The target is a putative quinol monooxygenase from Shimia, possibly one domain of it: MPVFVVVAEVEAGDGHEETMAAELDVLAKASRAEAGCVQYSLCEEEGAIGTWLIYEVWQSEMHWRQHLETDVFRAFKFDVLPNIGRLSARKFRLVR

The starting binder is a nanobody: EVQLVESGGGLVQAGGSLRLSCVASGIISGLDEIAWYRQPPGNERDWVATIDDEFIFYADSVKGRFTVSRDNAKNTLYLQMNSLEPEDTATYYCWDQDNNIWGQGTLVTVSS

Residues are numbered sequentially along each chain, not by an antibody scheme. The target's site has a helical part, where hydrophobic Trp64, Leu68, Phe78, Leu81 and Pro82 lie among charged Arg65, Glu69, Arg74, Lys77 and Asp79, and a strand part comprising Gly85 to Ser88 and Lys91. The nanobody meets it with all three CDR loops and some framework residues.

All structures and outcomes here come from computation, and no affinity has been measured. Each variant mutates the reference, meaning the best binder so far, and is compared with it.

## Variant 1

Binder Phe57, in CDR2, rests against target Leu68 and Phe78. Is predicted binding gained or reduced with Phe57 to Trp?

Result: Gained, and this variant becomes the reference. Trp57 lies against target Lys77 and Phe78, while binder Phe55 picks up Leu68. The larger ring probably covers more nonpolar surface, including the lysine's hydrocarbon stem. The gain comes even though binder Asp53 and Glu54 lose salt bridges to target Lys91 and Arg65, respectively; Glu54 also escapes a like-charge encounter with target Glu61.

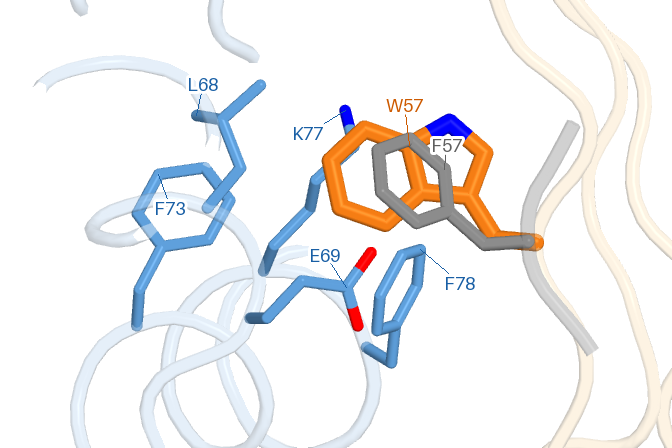
Phe57 to Trp near target Leu68, Lys77 and Phe78, with the old side chain gray, the new one orange and target residues blue. Here and below, any dashes link polar atoms that lie close in one sampled model; the description keeps to bonds found in a majority of the models.

## Variant 2

Binder Phe55, in CDR2, contacts target Trp64, Arg65 and Leu68. Does Phe55 to Leu sacrifice predicted binding strength?

Result: No, predicted strength is about the same, and the reference stays. Leu55 keeps only the Leu68 contact. Binder Trp57 gains a hydrogen bond to that residue's backbone, while binder Glu54 loses a salt bridge to target Lys91. An aromatic ring seems dispensable at 55.

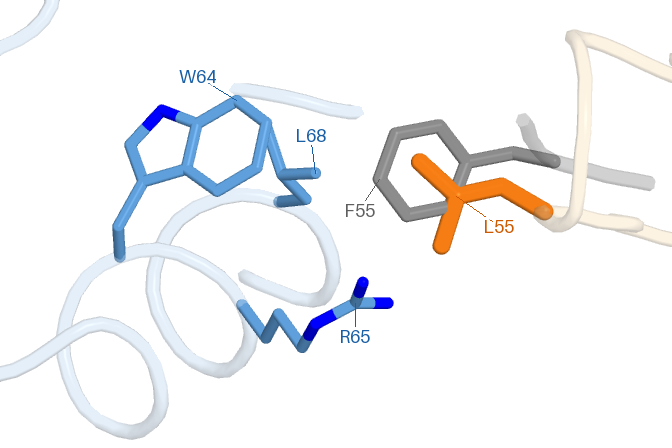
Phe55 to Leu beside target Trp64, Arg65 and Leu68.

## Variant 3

Binder Trp57 lies against target Lys77 and Phe78. In short, what is the expected effect of Trp57 to Met?

Result: It is expected to diminish binding greatly. No reliable complex emerges, so there are no new contacts to read. Methionine is hydrophobic but slim and flexible, and probably cannot replace a broad, rigid ring.

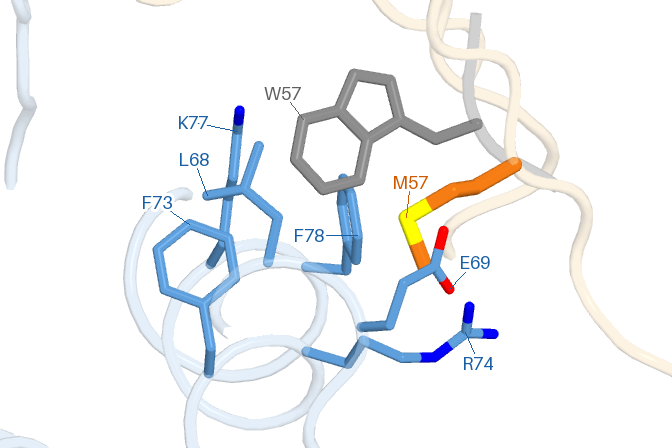
Trp57 to Met near target Leu68, Lys77 and Phe78.

## Variant 4

Besides Trp57 on target Lys77 and Phe78, the binder has CDR2 Tyr58, whose backbone hydrogen-bonds to target Arg74, and CDR3 Gln97, which touches target Arg86 and hydrogen-bonds to the Leu87 backbone. Is predicted binding gained or reduced with Trp57 to Tyr, Tyr58 to Arg and Gln97 to Trp together?

Result: Sharply reduced, with no dependable placement of the binder. A smaller ring at 57, a positive charge near target Arg74 or extra bulk at 97 could each contribute, but their effects cannot be separated.

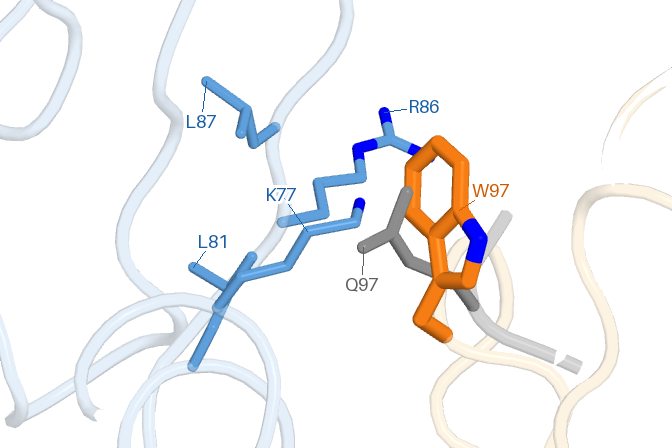
Gln97 to Trp near target Arg86 and Leu87, with the variant laid onto the earlier design's pose.

## Variant 5

Binder Thr50, in CDR2, sits against target Phe78. Does Thr50 to Phe sacrifice predicted binding strength?

Result: Yes, a great deal, and the docking becomes uncertain. Binder Trp47 and Trp57 already flank the same target ring, so there is probably no room for another large side chain.

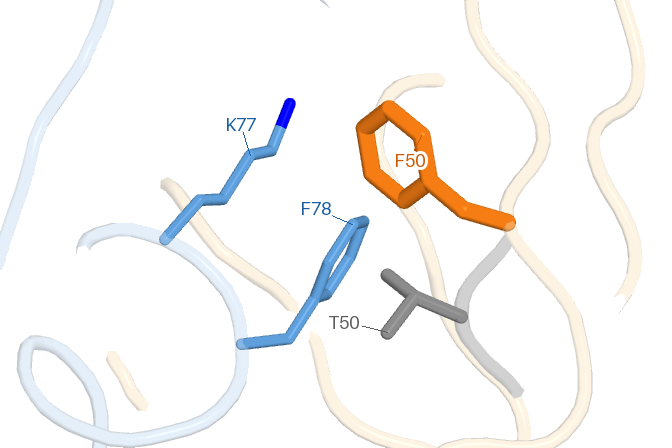
Thr50 to Phe beside target Lys77 and Phe78.

## Variant 6

Binder Trp57 covers target Lys77 and Phe78. Briefly, what is the expected effect of Trp57 to Arg?

Result: It is expected to weaken binding severely, and no trustworthy pose is found. Arginine probably covers Phe78 poorly, and it would bring a positive charge close to Lys77.

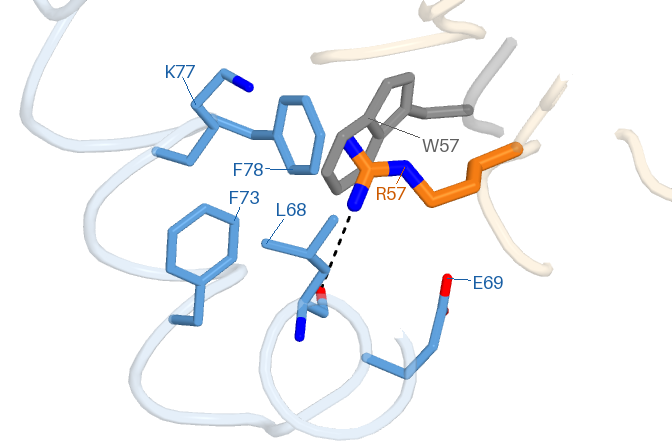
Trp57 to Arg near target Glu69, Lys77 and Phe78.

## Variant 7

Binder Trp57 contacts target Lys77 and Phe78, the binder's Tyr58 backbone bonds to target Arg74, and CDR3 Asp98 grazes target Arg86. Is predicted binding gained or reduced with Trp57 to Phe, Tyr58 to Phe and Asp98 to Leu together?

Result: Greatly reduced, leaving no reliable complex. The starting binder docks with Phe57, so that reversal is unlikely to be the whole explanation. Losing the hydroxyl at 58 or the charge at 98 may matter, but neither is isolated.

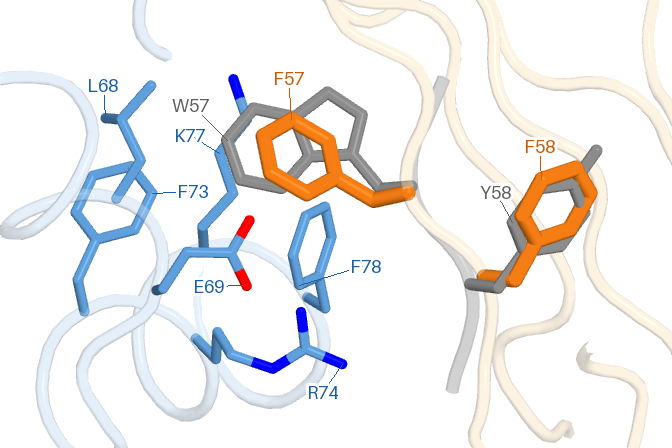
Trp57 to Phe and Tyr58 to Phe near target Arg74, Lys77 and Phe78.

## Variant 8

Binder Gln97 touches target Arg86 and hydrogen-bonds to the backbone of target Leu87. Does Gln97 to Leu sacrifice predicted binding strength?

Result: Yes, heavily, and the binder can no longer be placed with confidence. Leucine is similar in size but has no side-chain amide, which suggests that the hydrogen bond to the target's strand is important.

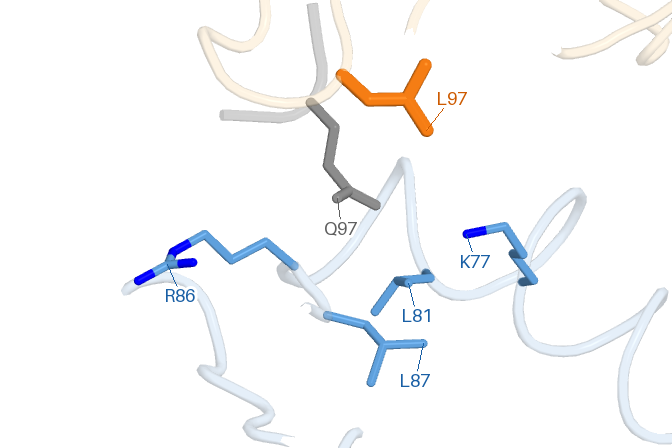
Gln97 to Leu near target Leu81, Arg86 and Leu87.

## Variant 9

Binder Phe55 leans on target Trp64, Arg65 and Leu68. What is the expected effect of Phe55 to Ile?

Result: It is expected to have little effect, so the reference stays. Ile55 retains Trp64 and Leu68, and binder Trp57 bonds to the Leu68 backbone. Binder Glu54 gains a salt bridge to target Arg65 but also approaches the like-charged target Glu61. As with leucine, a smaller hydrophobic side chain appears sufficient.

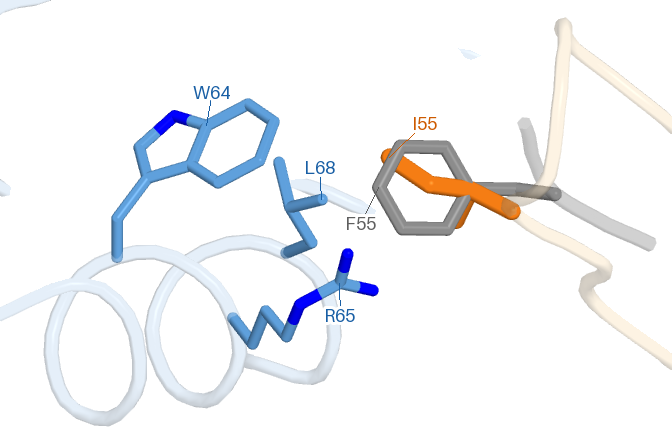
Phe55 to Ile beside target Trp64, Arg65 and Leu68.

## Variant 10

Binder Glu54, in CDR2, forms a salt bridge with target Lys91. Is predicted binding gained or reduced with Glu54 to Tyr?

Result: Reduced, and the pose is uncertain. An acid probably suits the space near target Arg65 and Lys91 better than a bulky neutral ring. The Lys91 bridge alone is an incomplete explanation, since variant 2 loses it at no clear cost.

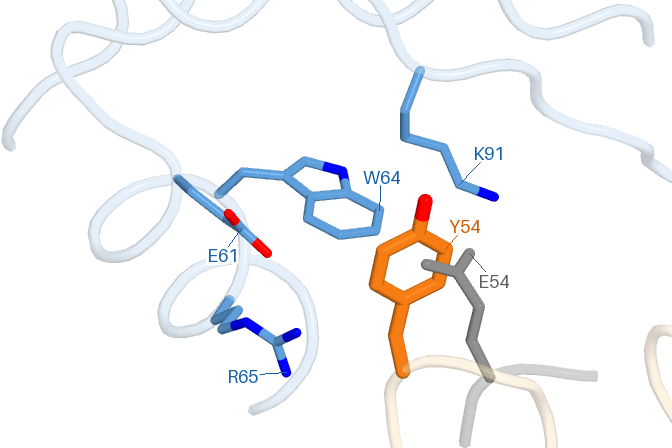
Glu54 to Tyr near target Glu61, Arg65 and Lys91.

## Variant 11

Binder Glu33, in CDR1, forms a salt bridge with target Lys77. Does Glu33 to Asp sacrifice predicted binding strength?

Result: No, predicted strength improves, and this becomes the reference. Asp33 keeps the bridge, and binder Asp52 now pairs with Lys77 too. Binder Glu54 gains a bridge to target Arg65, and binder Trp57 a hydrogen bond to the target's Leu68 backbone. The shorter acid may let neighboring CDR2 settle more favorably.

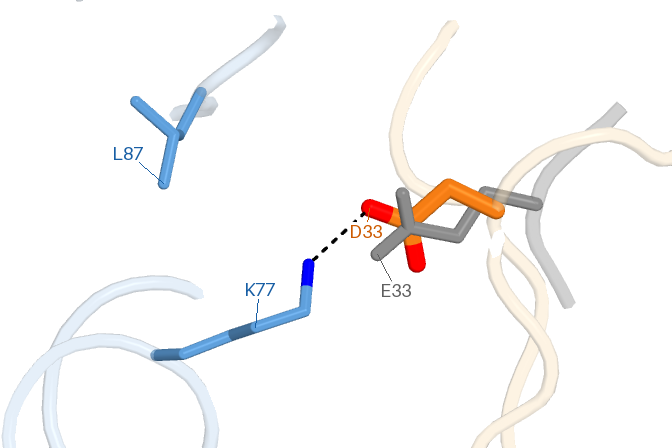
Glu33 to Asp near target Lys77 and Leu87.

## Variant 12

Binder Gln97 now touches target Arg86 and Leu87 and still bonds to the Leu87 backbone. Put briefly, what is the expected effect of Gln97 to Thr?

Result: It is expected to diminish binding greatly, with no convincing pose. Threonine can hydrogen-bond but is probably too short to reach the strand. Taken with the leucine result, this suggests that both length and a polar tip matter.

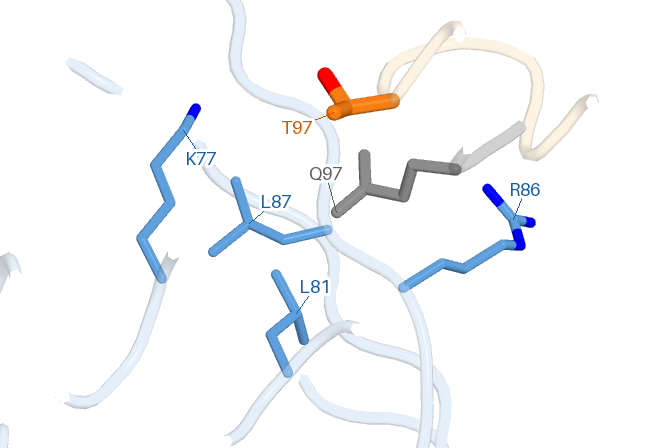
Gln97 to Thr near target Leu81, Arg86 and Leu87.

## Variant 13

In the binder's CDR2, Asp52 pairs with target Lys77, Glu54 pairs with target Arg65 and Lys91, and Phe55 contacts target Trp64, Arg65 and Leu68. Is predicted binding gained or reduced with Asp52 to Gln, Glu54 to Ile and Phe55 to Glu together?

Result: Sharply reduced, and no reliable complex forms in the model. The set removes two acids facing positive residues and puts a charge on a largely hydrophobic patch. Any of these could be responsible.

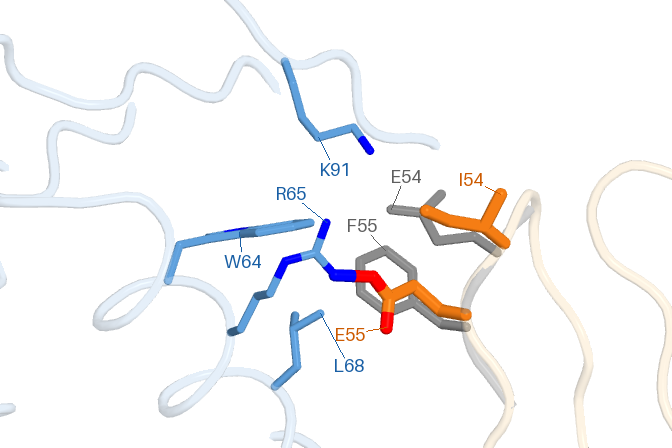
Phe55 to Glu and Glu54 to Ile near target Trp64, Arg65, Leu68 and Lys91.

## Variant 14

Binder Tyr58 hydrogen-bonds to target Arg74 through its backbone. Does Tyr58 to Leu sacrifice predicted binding strength?

Result: Yes, a great deal, and the docking becomes uncertain. The contacts do not explain this, because leucine offers the same backbone. The tyrosine may support the binder's own structure.

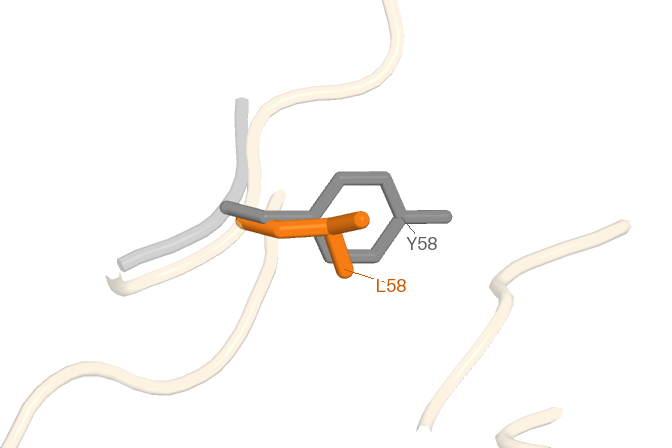
Tyr58 to Leu, with no target residue close enough to be drawn.

## Variant 15

Binder Glu54 bridges to target Arg65 and Lys91, binder Phe55 contacts target Trp64, Arg65 and Leu68, and binder Asp98 grazes target Arg86. In short, what is the expected effect of Glu54 to Asp, Phe55 to Ile and Asp98 to Ser together?

Result: They are expected to enhance binding, and all three pass into the new reference. Asp54 keeps the Arg65 bridge only, Ile55 touches Trp64 and Leu68, and the Ser98 backbone hydrogen-bonds to Arg86. That added bond may help, but no single mutation can be credited. Ile55 alone made little difference in an earlier reference.

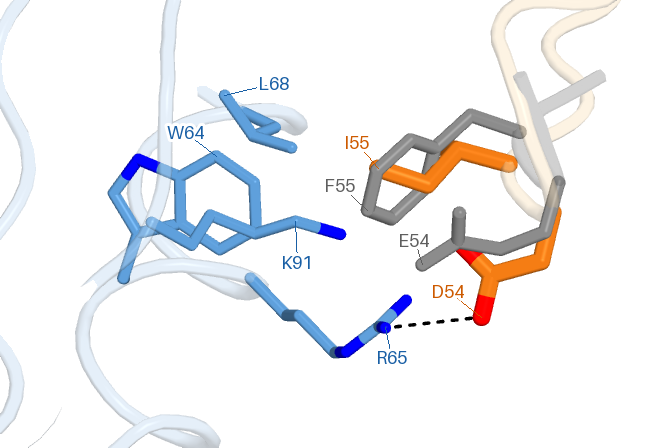
Phe55 to Ile and Glu54 to Asp near target Trp64, Arg65, Leu68 and Lys91.

## Variant 16

Binder Asp54 forms a salt bridge with target Arg65. Is predicted binding gained or reduced with Asp54 to Thr?

Result: Greatly reduced. The binder still docks, but Thr54 only brushes Arg65. Threonine is close to aspartate in size, so the missing negative charge is the likely cause, in keeping with the tyrosine result.

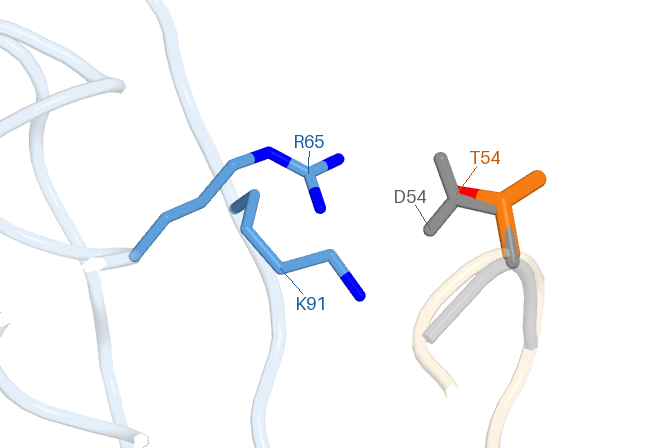
Asp54 to Thr near target Arg65 and Lys91.

## Variant 17

Binder Trp57 now contacts target Leu68, Lys77 and Phe78 and hydrogen-bonds to the Leu68 backbone. Does Trp57 to Glu sacrifice predicted binding strength?

Result: Yes, heavily, with no dependable pose. Glutamate might pair with Lys77, but it would leave Leu68 and Phe78 poorly covered. With methionine and arginine also faring badly, the common problem appears to be loss of the ring.

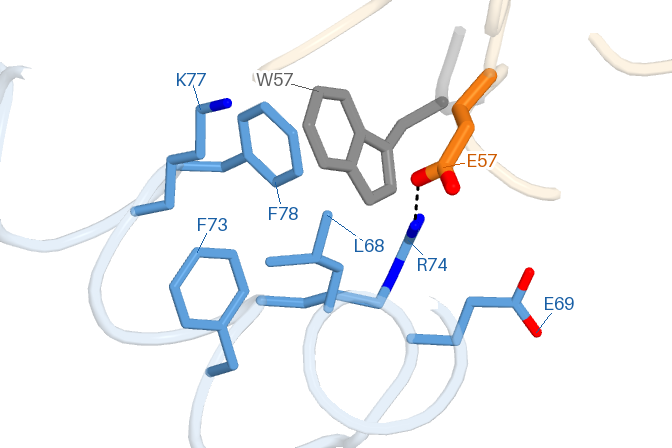
Trp57 to Glu near target Leu68, Glu69, Lys77 and Phe78.

## Variant 18

Binder Asn100, in CDR3, makes no consistent contact with the target. Briefly, what is the expected effect of Asn100 to Gly?

Result: It is expected to enhance binding greatly, and this becomes the reference. Gly100 only skims target Gly85 and Arg86, but contacts shift elsewhere. Binder Asp52 switches from target Lys77 to Lys91, Ile55 gains target Arg65, and Trp57 hydrogen-bonds to target Glu69. Binder Trp47 loses target Arg74, and binder Asp53 loses Lys91. Glycine's own contacts do not explain the gain; its small size and backbone freedom may let CDR3 fit the strand better.

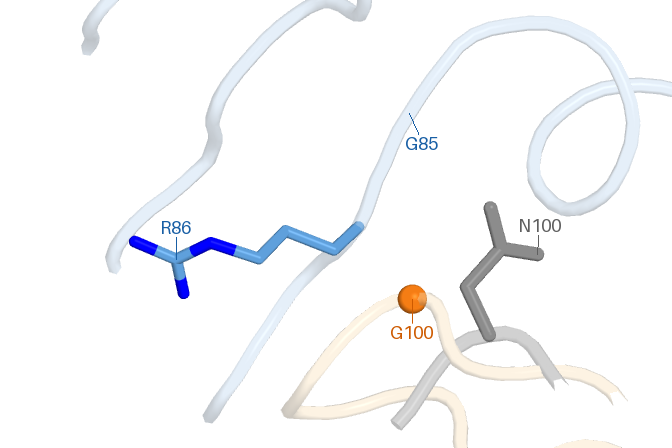
Asn100 to Gly near target Gly85 and Arg86.

## What the target wants

The best design overall is variant 18: EVQLVESGGGLVQAGGSLRLSCVASGIISGLDDIAWYRQPPGNERDWVATIDDDIIWYADSVKGRFTVSRDNAKNTLYLQMNSLEPEDTATYYCWDQSNGIWGQGTLVTVSS

It carries Glu33 to Asp, Glu54 to Asp, Phe55 to Ile, Phe57 to Trp, Asp98 to Ser and Asn100 to Gly. Its interface is modelled with confidence, and it is predicted to bind far better than the starting nanobody.

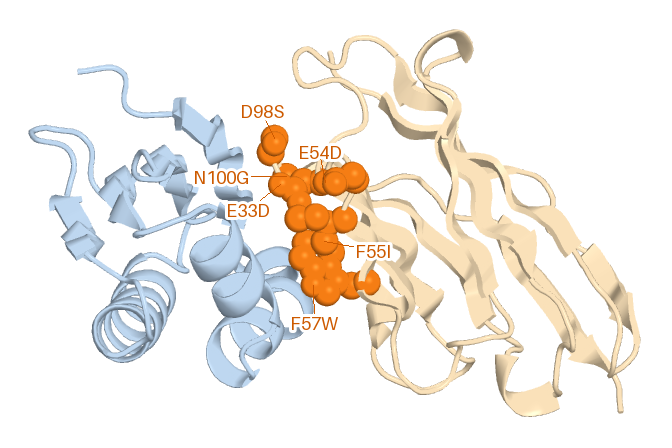
The final complex, with the target pale blue, the binder pale orange and the side chains that differ from the start as orange spheres.

The predictions favor a hydrophobic center around target Phe78, enclosed by binder Tyr37, Trp47, Thr50 and Trp57. Position 57 does best with tryptophan, and 50 with threonine over bulky phenylalanine. Nearby, binder Trp95 covers target Leu81 and Pro82, with Trp102 also on Pro82, though neither tryptophan is varied here. Position 55, facing target Trp64, is more forgiving and accepts Phe, Leu or Ile.

Around this center, the predictions favor acids facing the target's positive residues: binder Asp33 at Lys77, Asp54 at Arg65 and Asp52 at Lys91. Along the target's strand, they favor the long polar Gln97 reaching the Leu87 backbone and glycine at 100, with the Ser98 backbone bonding to Arg86.

They argue against a nonaromatic residue at 57, added bulk at 50, a neutral residue at 54, and a shorter or nonpolar one at 97. Tyr58 also seems best kept, although its contacts do not show why.